Substitutions in a minibinder against a DUF6924 protein

The target is a DUF6924 domain-containing protein from Micromonosporaceae.

Target sequence: MDDGIWDQDSDASLVIRTDFSRSQEWEEIQVAIAEPQTKEGFTAFVAFVDDRAFENITPPQLVEMVPADSDHAVAFLVDEETLTHPDRPILVVNLDDEDDEDDEDEDDEDDDEQGQGPQYSATFRVVPSEMWSVQNNLTIANMDWEDFAENVDGDGIFRGFK

Starting binder, 64 residues: RRLSKKERRRERMVEKILEVAKEKLSEDEYDKVVDVLYNPPDDPEERSRQYSSLYQFGLKEIMK

This is the structural model for those sequences.
Amino acid sequence: MDDGIWDQDSDASLVIRTDFSRSQEWEEIQVAIAEPQTKEGFTAFVAFVDDRAFENITPPQLVEMVPADSDHAVAFLVDEETLTHPDRPILVVNLDDEDDEDDEDEDDEDDDEQGQGPQYSATFRVVPSEMWSVQNNLTIANMDWEDFAENVDGDGIFRGFK
Amino acid sequence: RRLSKKERRRERMVEKILEVAKEKLSEDEYDKVVDVLYNPPDDPEERSRQYSSLYQFGLKEIMK
């Protein structure tokens, strides 16, 4: 199961297809994700994964598959909700797991089972037109996961700041 | 000097951006890039745009 999709030198984040019953919508969302946004022409730097091996994969399952030496901050899942909801909300999965104690000054409790469950703030959704903001800034590590996750709308979808 | 994975990623990306900026920009423009990287605005929308601008600039030079 070692896949080159986790190329450790790539700055491109993965966009992984998980719903294989809506091929037209999958083709359309790829175009929407790749479109330059704003006057500046900002884009998300992404690589599309269209492999049925990932059909119906969940965020916890995805996180378990990520190589330990991977330097990806985030992955994006395109699921049934993405392809059927009018706003096309893409599922954003947090890959910055710091439970491995790379920071020596953070010498406190290791909540190896409880405090880091994938279901807490491990995901949110983003519209395609704001993918650049999420992908760019989490990949650079300029902004934190919480900057986006705490600014979603009431329906859990990030549609930009403000 | 013990950095987390995230902090190491930030350091790498900042270094790449500054390297390109030093080679391609005037001294005054370079100073502005440094200011954005180390003194970003408080407003998250403005910060996001400023950093994406630098990311796109740096990536075009680094990603071939």

All structures and binding effects here come from computation, not measurement.

1. S53D places an acid at binder Ser53, which rests against target Phe42. Is this candidate predicted to bind more tightly or more loosely than the template, the best design so far? Result: Neither; it should bind about as well. Asp53 keeps the same contact, and the starting design remains the template.

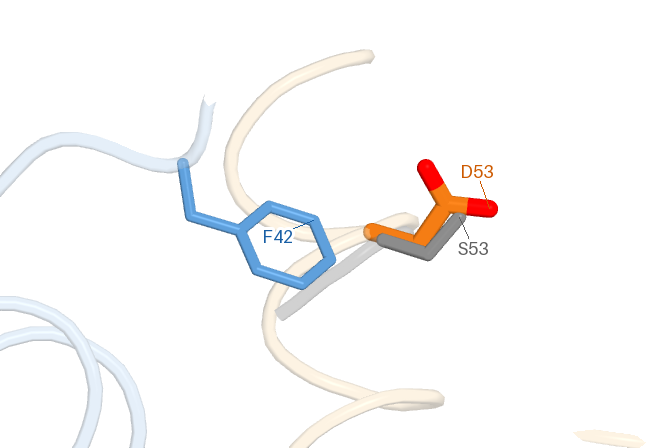
S53D beside target Phe42, with the old side chain gray, the new one orange and target residues blue. The close-ups each come from a single predicted structure, whose polar contacts are dashed; a bond that most other predictions lack is treated as absent in the text.

2. R12D reverses a charge paired with target Asp71. Q56E alters a glutamine that touches target Phe42 and Phe45 and hydrogen-bonds to Asn136 and the Thr43 backbone. Does predicted binding go down? Result: No, it stays level, and the template stands. Asp12 has no steady partner, while Glu56 keeps only the target's Phe42 and Thr43, so the lost contacts seem dispensable here.

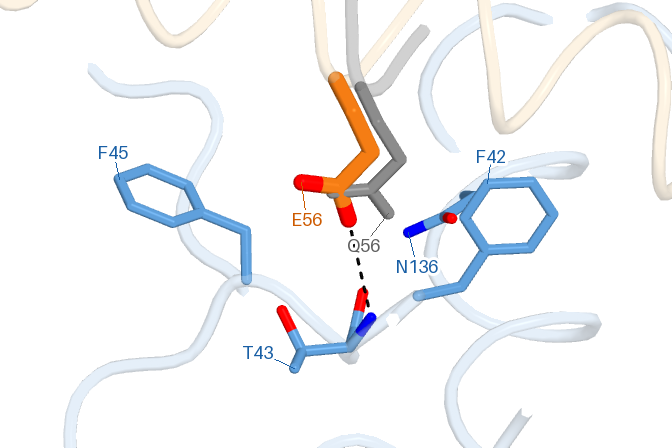
Q56E with target Phe42, Thr43, Phe45 and Asn136.

3. R8N changes a residue without steady target contact, and Y55W enlarges a ring lying against target Phe45, Asn136 and Ile140. Do they compromise binding? Result: No, predicted binding is intact, though neither is adopted. Asn8 stays unengaged and Trp55 meets the same partners, suggesting that either ring suits this largely hydrophobic patch.

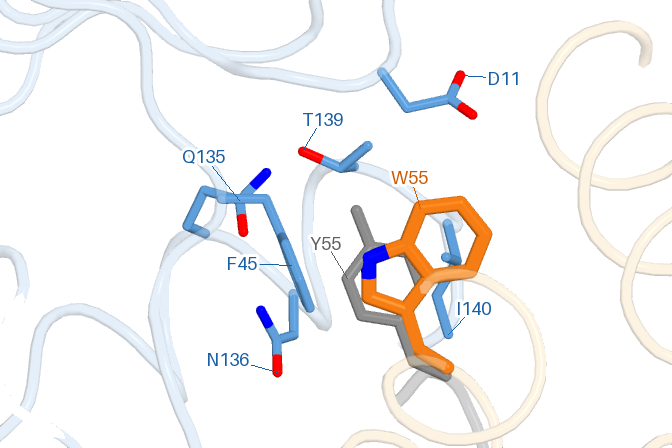
Y55W near target Phe45, Asn136 and Ile140.

4. P44L and S48A replace two residues touching target Phe161; the serine also hydrogen-bonds to target Ser133 and Asn137. Is the prediction better, worse or a tie? Result: Better, and both enter the template. Leu44 reaches target Met143 as well as Phe161, and Ala48 bonds to Asn137 through its backbone. Added hydrophobic packing may explain the gain, but neither substitution is tested alone.

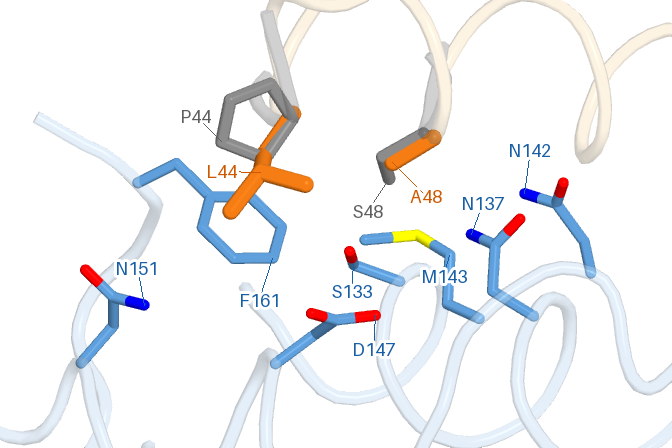
P44L and S48A near target Ser133, Asn137, Met143 and Phe161.

5. R1K changes a loop residue with no steady partner, and E45F replaces a glutamate resting on target Phe161. How does the candidate compare? Result: It probably underperforms the template and is dropped. Lys1 remains free, and the binder's new phenylalanine only grazes target Phe161. A greasy ring left with little to cover may be the cost.

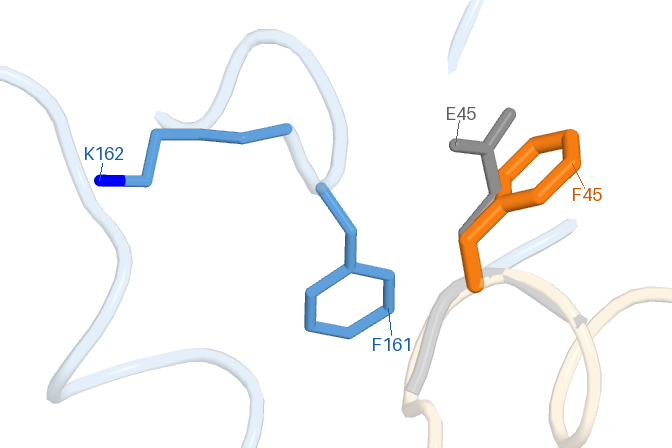
E45F beside target Phe161 and Lys162.

6. S4T adds a methyl group to a loop serine that has no lasting target contact. Does it raise predicted binding? Result: It doesn't; binding is flat, so the serine stays. Thr4 merely brushes target Asp99, probably too lightly to matter.

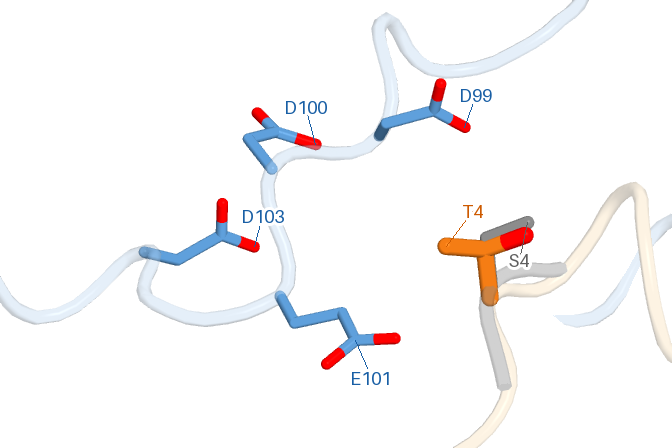
S4T near target Asp99, Asp100, Glu101 and Asp103.

7. K6Y replaces a lysine that touches target Asp96 and Ala141 and forms a salt bridge with Asp144. R12M removes the charge paired with target Asp71. Tighter or looser? Result: Much looser by prediction, so both are discarded. Tyr6 offers target Asp144 only a neutral hydrogen bond, Met12 is unengaged, and binder Arg9 loses its bonds to target Leu138 and Thr139. Since candidate 2 tolerates losing Arg12, the lysine is the likelier loss.

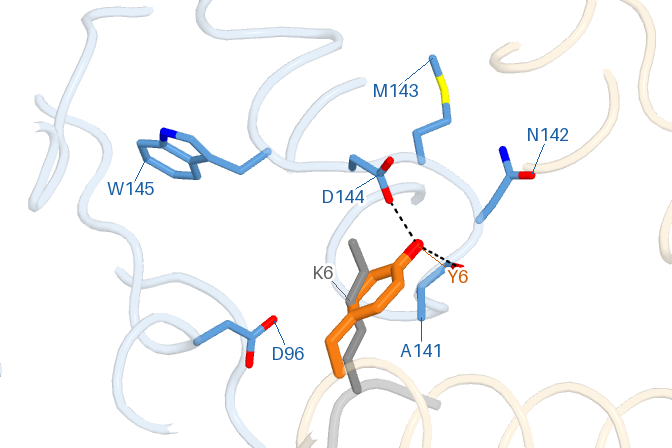
K6Y near target Asp96, Ala141 and Asp144.

8. R9A shortens an arginine that lies against target Asp71 and Ala73, pairs with Asp96 and hydrogen-bonds to the backbone of Leu138 and Thr139. Does predicted binding fall? Result: Yes, steeply, and the arginine stays. Ala9 holds nothing steadily. Arginine's long, charged side chain can serve an acid and backbone carbonyls at once, which probably makes it an anchor.

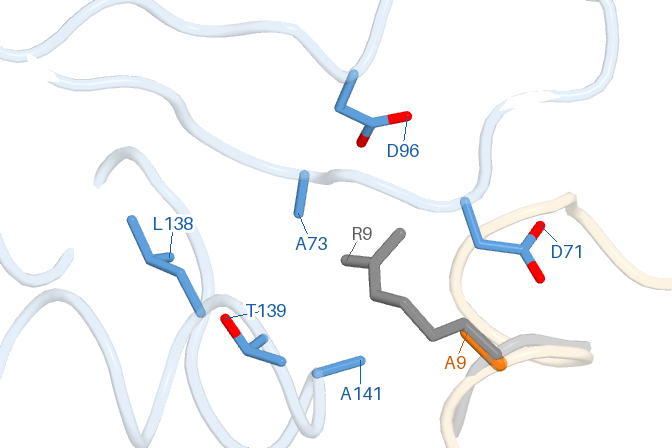
R9A with target Asp71, Ala73, Asp96, Leu138 and Thr139.

9. Y51G removes a ring resting on target Ile140 and Asn142, while G58A adds a methyl where there is no steady target contact. Is binding compromised? Result: No, it is predicted to be far stronger, and both are carried forward. Gly51 hardly meets the target and Ala58 stays unengaged, but binder Leu44 now reaches target Asp147. Removing the ring may let the helix settle, or alanine may stabilize it; the pair leaves this unresolved.

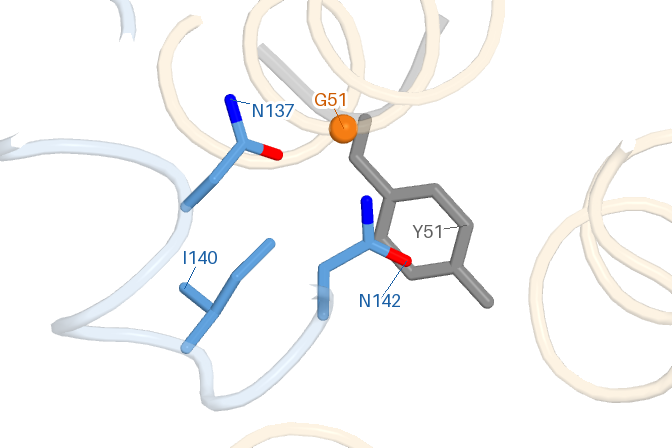
Y51G near target Asn137, Ile140 and Asn142.

10. L59Q makes a polar residue of a leucine lying against target Phe45. Better, worse or a tie? Result: Better, as modelled, and Gln59 joins the template. It makes only glancing contact with target Asp11 and Phe45, which does not explain the gain. Perhaps a polar group is more comfortable beside the acid.

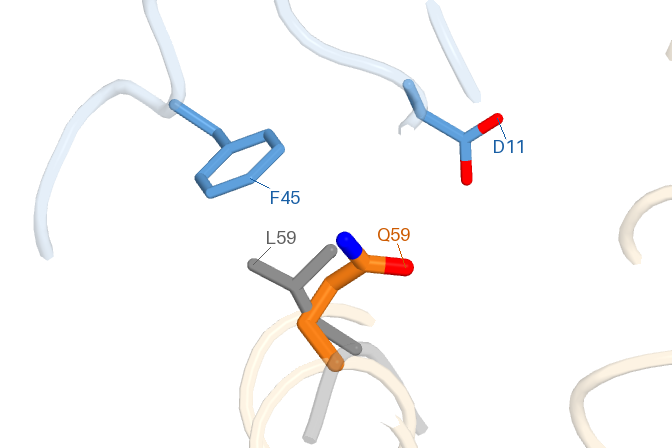
L59Q between target Asp11 and Phe45.

11. R1K returns, with the arginine now touching target Asp105, alongside R49M, which removes a salt bridge to target Glu40. How does this pair fare? Result: It probably matches the template, which is retained. Lys1 loses its contact, while Met49 settles against target Phe42 and Trp132. Hydrophobic packing may make up for the lost charge pair.

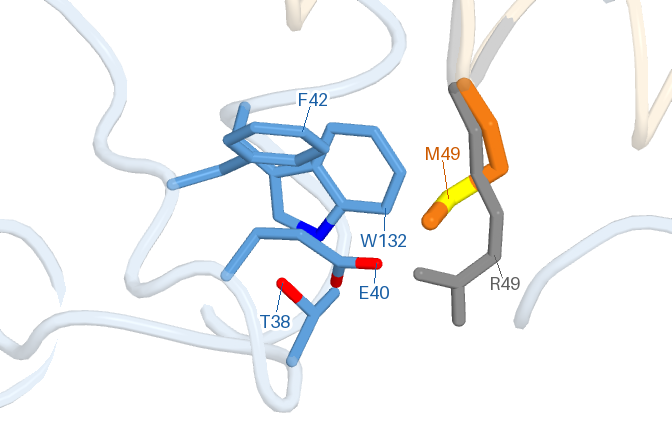
R49M among target Thr38, Glu40, Phe42 and Trp132.

12. R10H replaces an arginine that touches target Ala141 and hydrogen-bonds to the Ile140 backbone. Does it raise predicted binding? Result: It doesn't; it lowers it, and is rejected. His10 keeps both contacts and also bonds to the backbone of target Ala141, so these contacts do not explain the drop. The acidic target may prefer a reliably positive side chain.

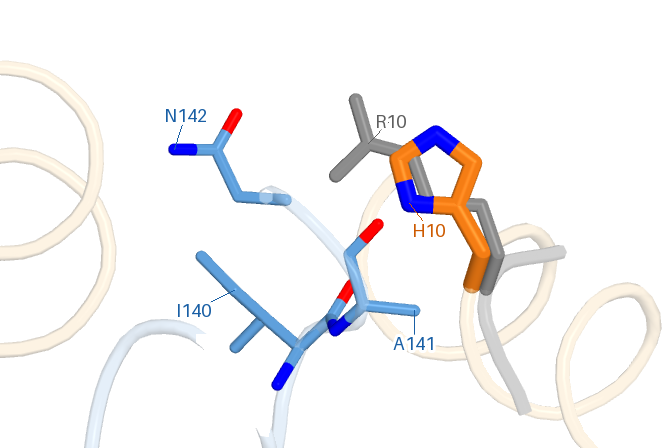
R10H beside target Ile140, Ala141 and Asn142.

13. R49Y replaces the arginine paired with target Glu40. Q56N shortens the glutamine that touches target Phe42 and bonds to Asn136 and the Thr43 backbone. Is the modelled grip tighter or looser? Result: Tighter, and this becomes the template. Tyr49 lies against target Thr38, Glu40 and Phe42 and hydrogen-bonds to Glu40. Asn56 preserves the glutamine's bonds and also touches target Phase45's ring. Both plausibly fit more snugly, though their contributions cannot be separated.

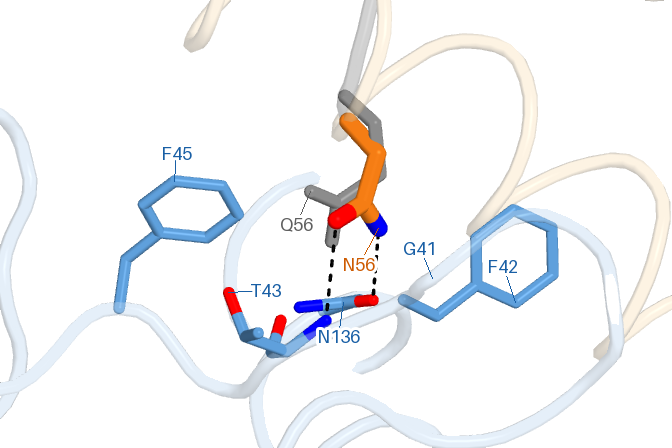
Q56N with target Phe42, Thr43, Phe45 and Asn136.

14. K5R changes a lysine bonded to the backbone of target Ala68, and L44Y enlarges the leucine on target Met143, Asp147 and Phe161. Does predicted binding decline? Result: No, it holds level, and neither is kept. Arg5 bonds to the target backbone at Ser70, His72 and Leu95; Tyr44 adds target Asn151 and a hydrogen bond to Asp147. Such bonds may merely replace ones to water.

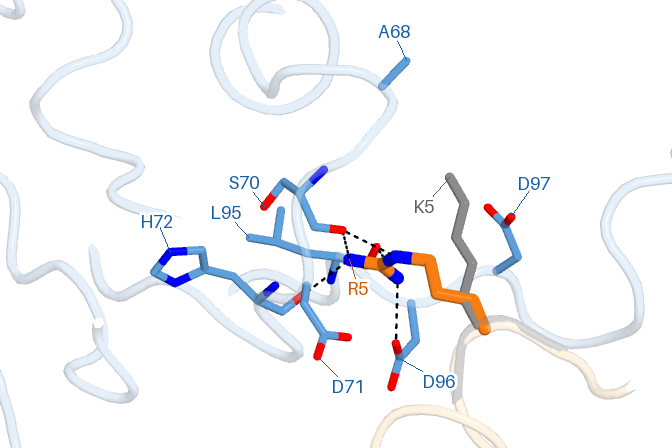
K5R near target Ala68, Ser70, His72 and Leu95.

15. N56T replaces the asparagine that touches target Phe42 and Phe45 and bonds to Thr43 and Asn136. Does it compromise binding? Result: Yes, in the prediction, so the asparagine stays. Thr56 retains only target Phe42. Glutamine, glutamate and asparagine all reach the target's Thr43 backbone, and the short, branched threonine apparently cannot.

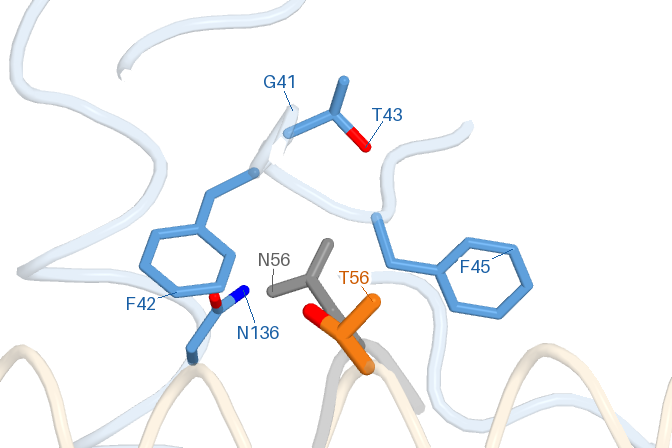
N56T with target Phe42, Thr43, Phe45 and Asn136.

16. L44V shrinks the leucine on target Met143, Asp147 and Phe161. A48F enlarges an alanine that touches target Met143 and Phe161 and bonds through its backbone to Asn137. Better, worse or a tie? Result: Far worse by prediction; both are dropped. Val44 reaches only target Phe161, while Phe48 adds Trp132 and Ser133. Lost reach, crowding by the new ring or both could be responsible.

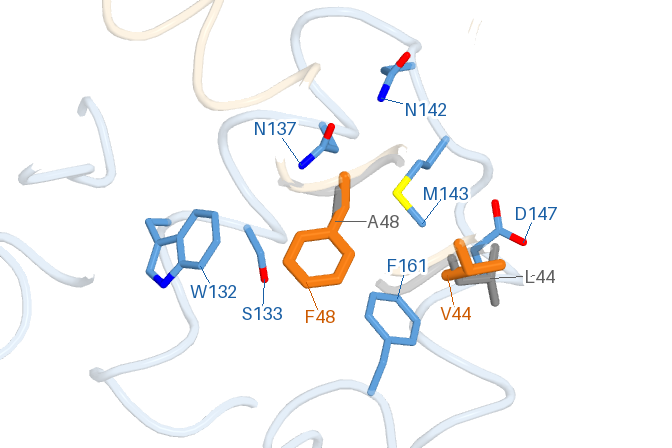
L44V and A48F near target Trp132, Ser133, Met143, Asp147 and Phe161.

17. A48P replaces that same alanine. S52E replaces a serine nestled against target Phe42, Trp132 and Asn136, with hydrogen bonds to Asn136 and Asn137. How does the candidate compare? Result: It probably falls far short of the template and is discarded. No reliable bound arrangement emerges, so its contacts are unknown. Proline could disrupt the helix, and glutamate could force a charge into a tight aromatic site.

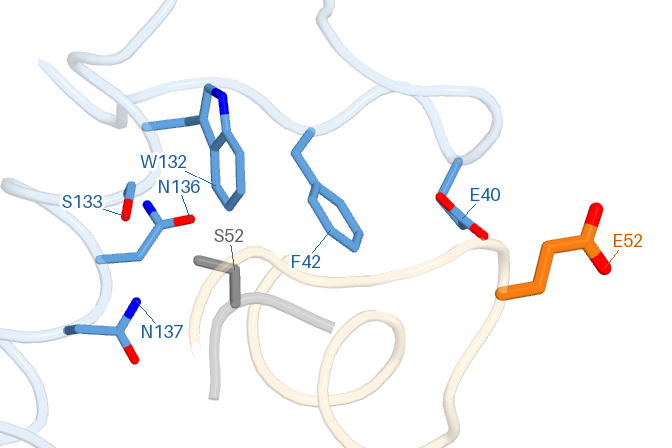
S52E laid onto the template's pose, near target Phe42, Trp132, Asn136 and Asn137.

18. S52Q lengthens that serine, and N56I removes the amide bonded to target Thr43 and Asn136. Do they raise predicted binding? Result: They don't; they lower it sharply, and the template stands. Gln52 gains a bond to the target's Thr43 backbone but loses Asn137, while Ile56 touches only target Phe42. The isoleucine echoes threonine's lost bonds, and extra bulk at 52 may add to the cost.

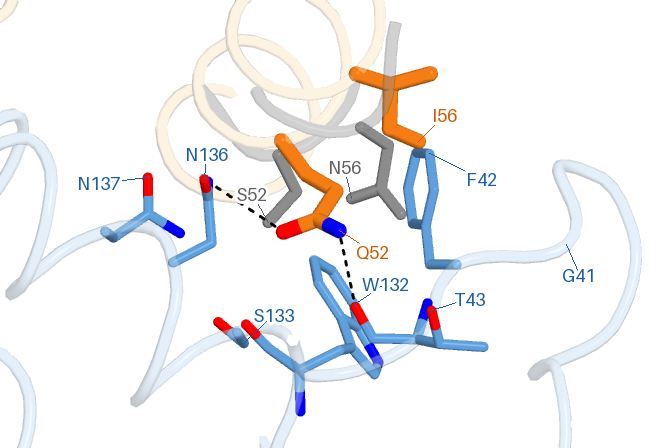
S52Q and N56I among target Phe42, Thr43, Trp132, Asn136 and Asn137.

19. K6H replaces the lysine paired with target Asp144, and R10Q the arginine bonded to the backbone of target Ile140; both touch target Ala141. Tighter or looser? Result: Much looser, as computed, and neither is adopted. His6 loses the salt bridge, and Gln10 bonds to the backbone of target Ala141 instead. As in candidates 7 and 12, giving up positive charge here seems costly.

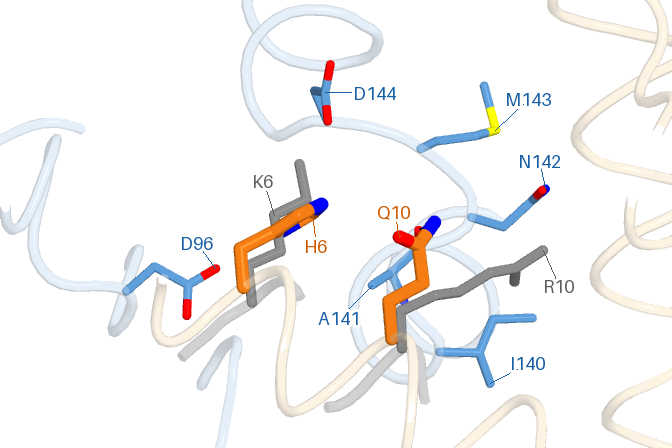
K6H and R10Q near target Asp96, Ile140, Ala141 and Asp144.

The best design is candidate 13, carrying P44L, S48A, R49Y, Y51G, Q56N, G58A and L59Q. It is predicted to bind far better than the start, with a confidently modelled interface.

Final sequence: RRLSKKERRRERMVEKILEVAKEKLSEDEYDKVVDVLYNPPDDLEERAYQGSSLYNFAQKEIMK

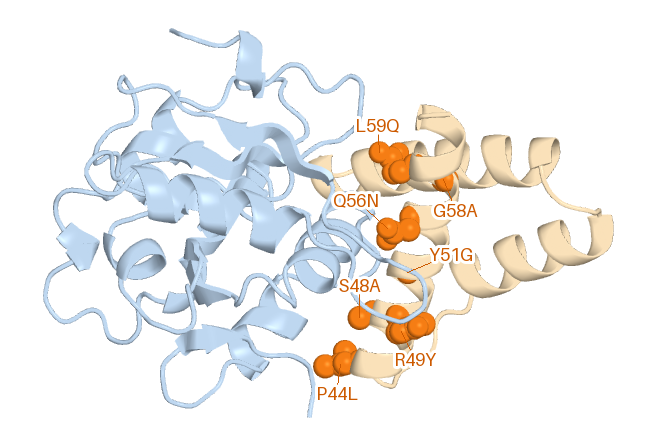
The final complex, with the target pale blue, the binder pale orange and side chains that differ from the start as orange spheres.

On the binder's first helix, the predictions favor positive side chains: Arg9 for target Asp96 and the Leu138 and Thr139 backbone, Lys6 for target Asp144, and Arg10 beside target Ile140 and Ala141. Arg12 appears more negotiable.

On the third helix, they favor leucine or tyrosine at 44, reaching target Met143 and Phe161, and small residues at 48 and 52. Tyr49 suits target Glu40 and Phe42, an aromatic ring at 55 covers target Phe45 and Ile140, and an amide at 56 bonds to target Thr43 and Asn136. Gly51 with Ala58 is favored as a pair, as is glutamine alone at 59.

The predictions argue against removing the positive charges at 6, 9 and 10, and against short branched residues at 56. With less certainty, because these changes come in pairs, they also disfavor valine at 44, phenylalanine at 45, proline or bulk at 48, and longer side chains at 52.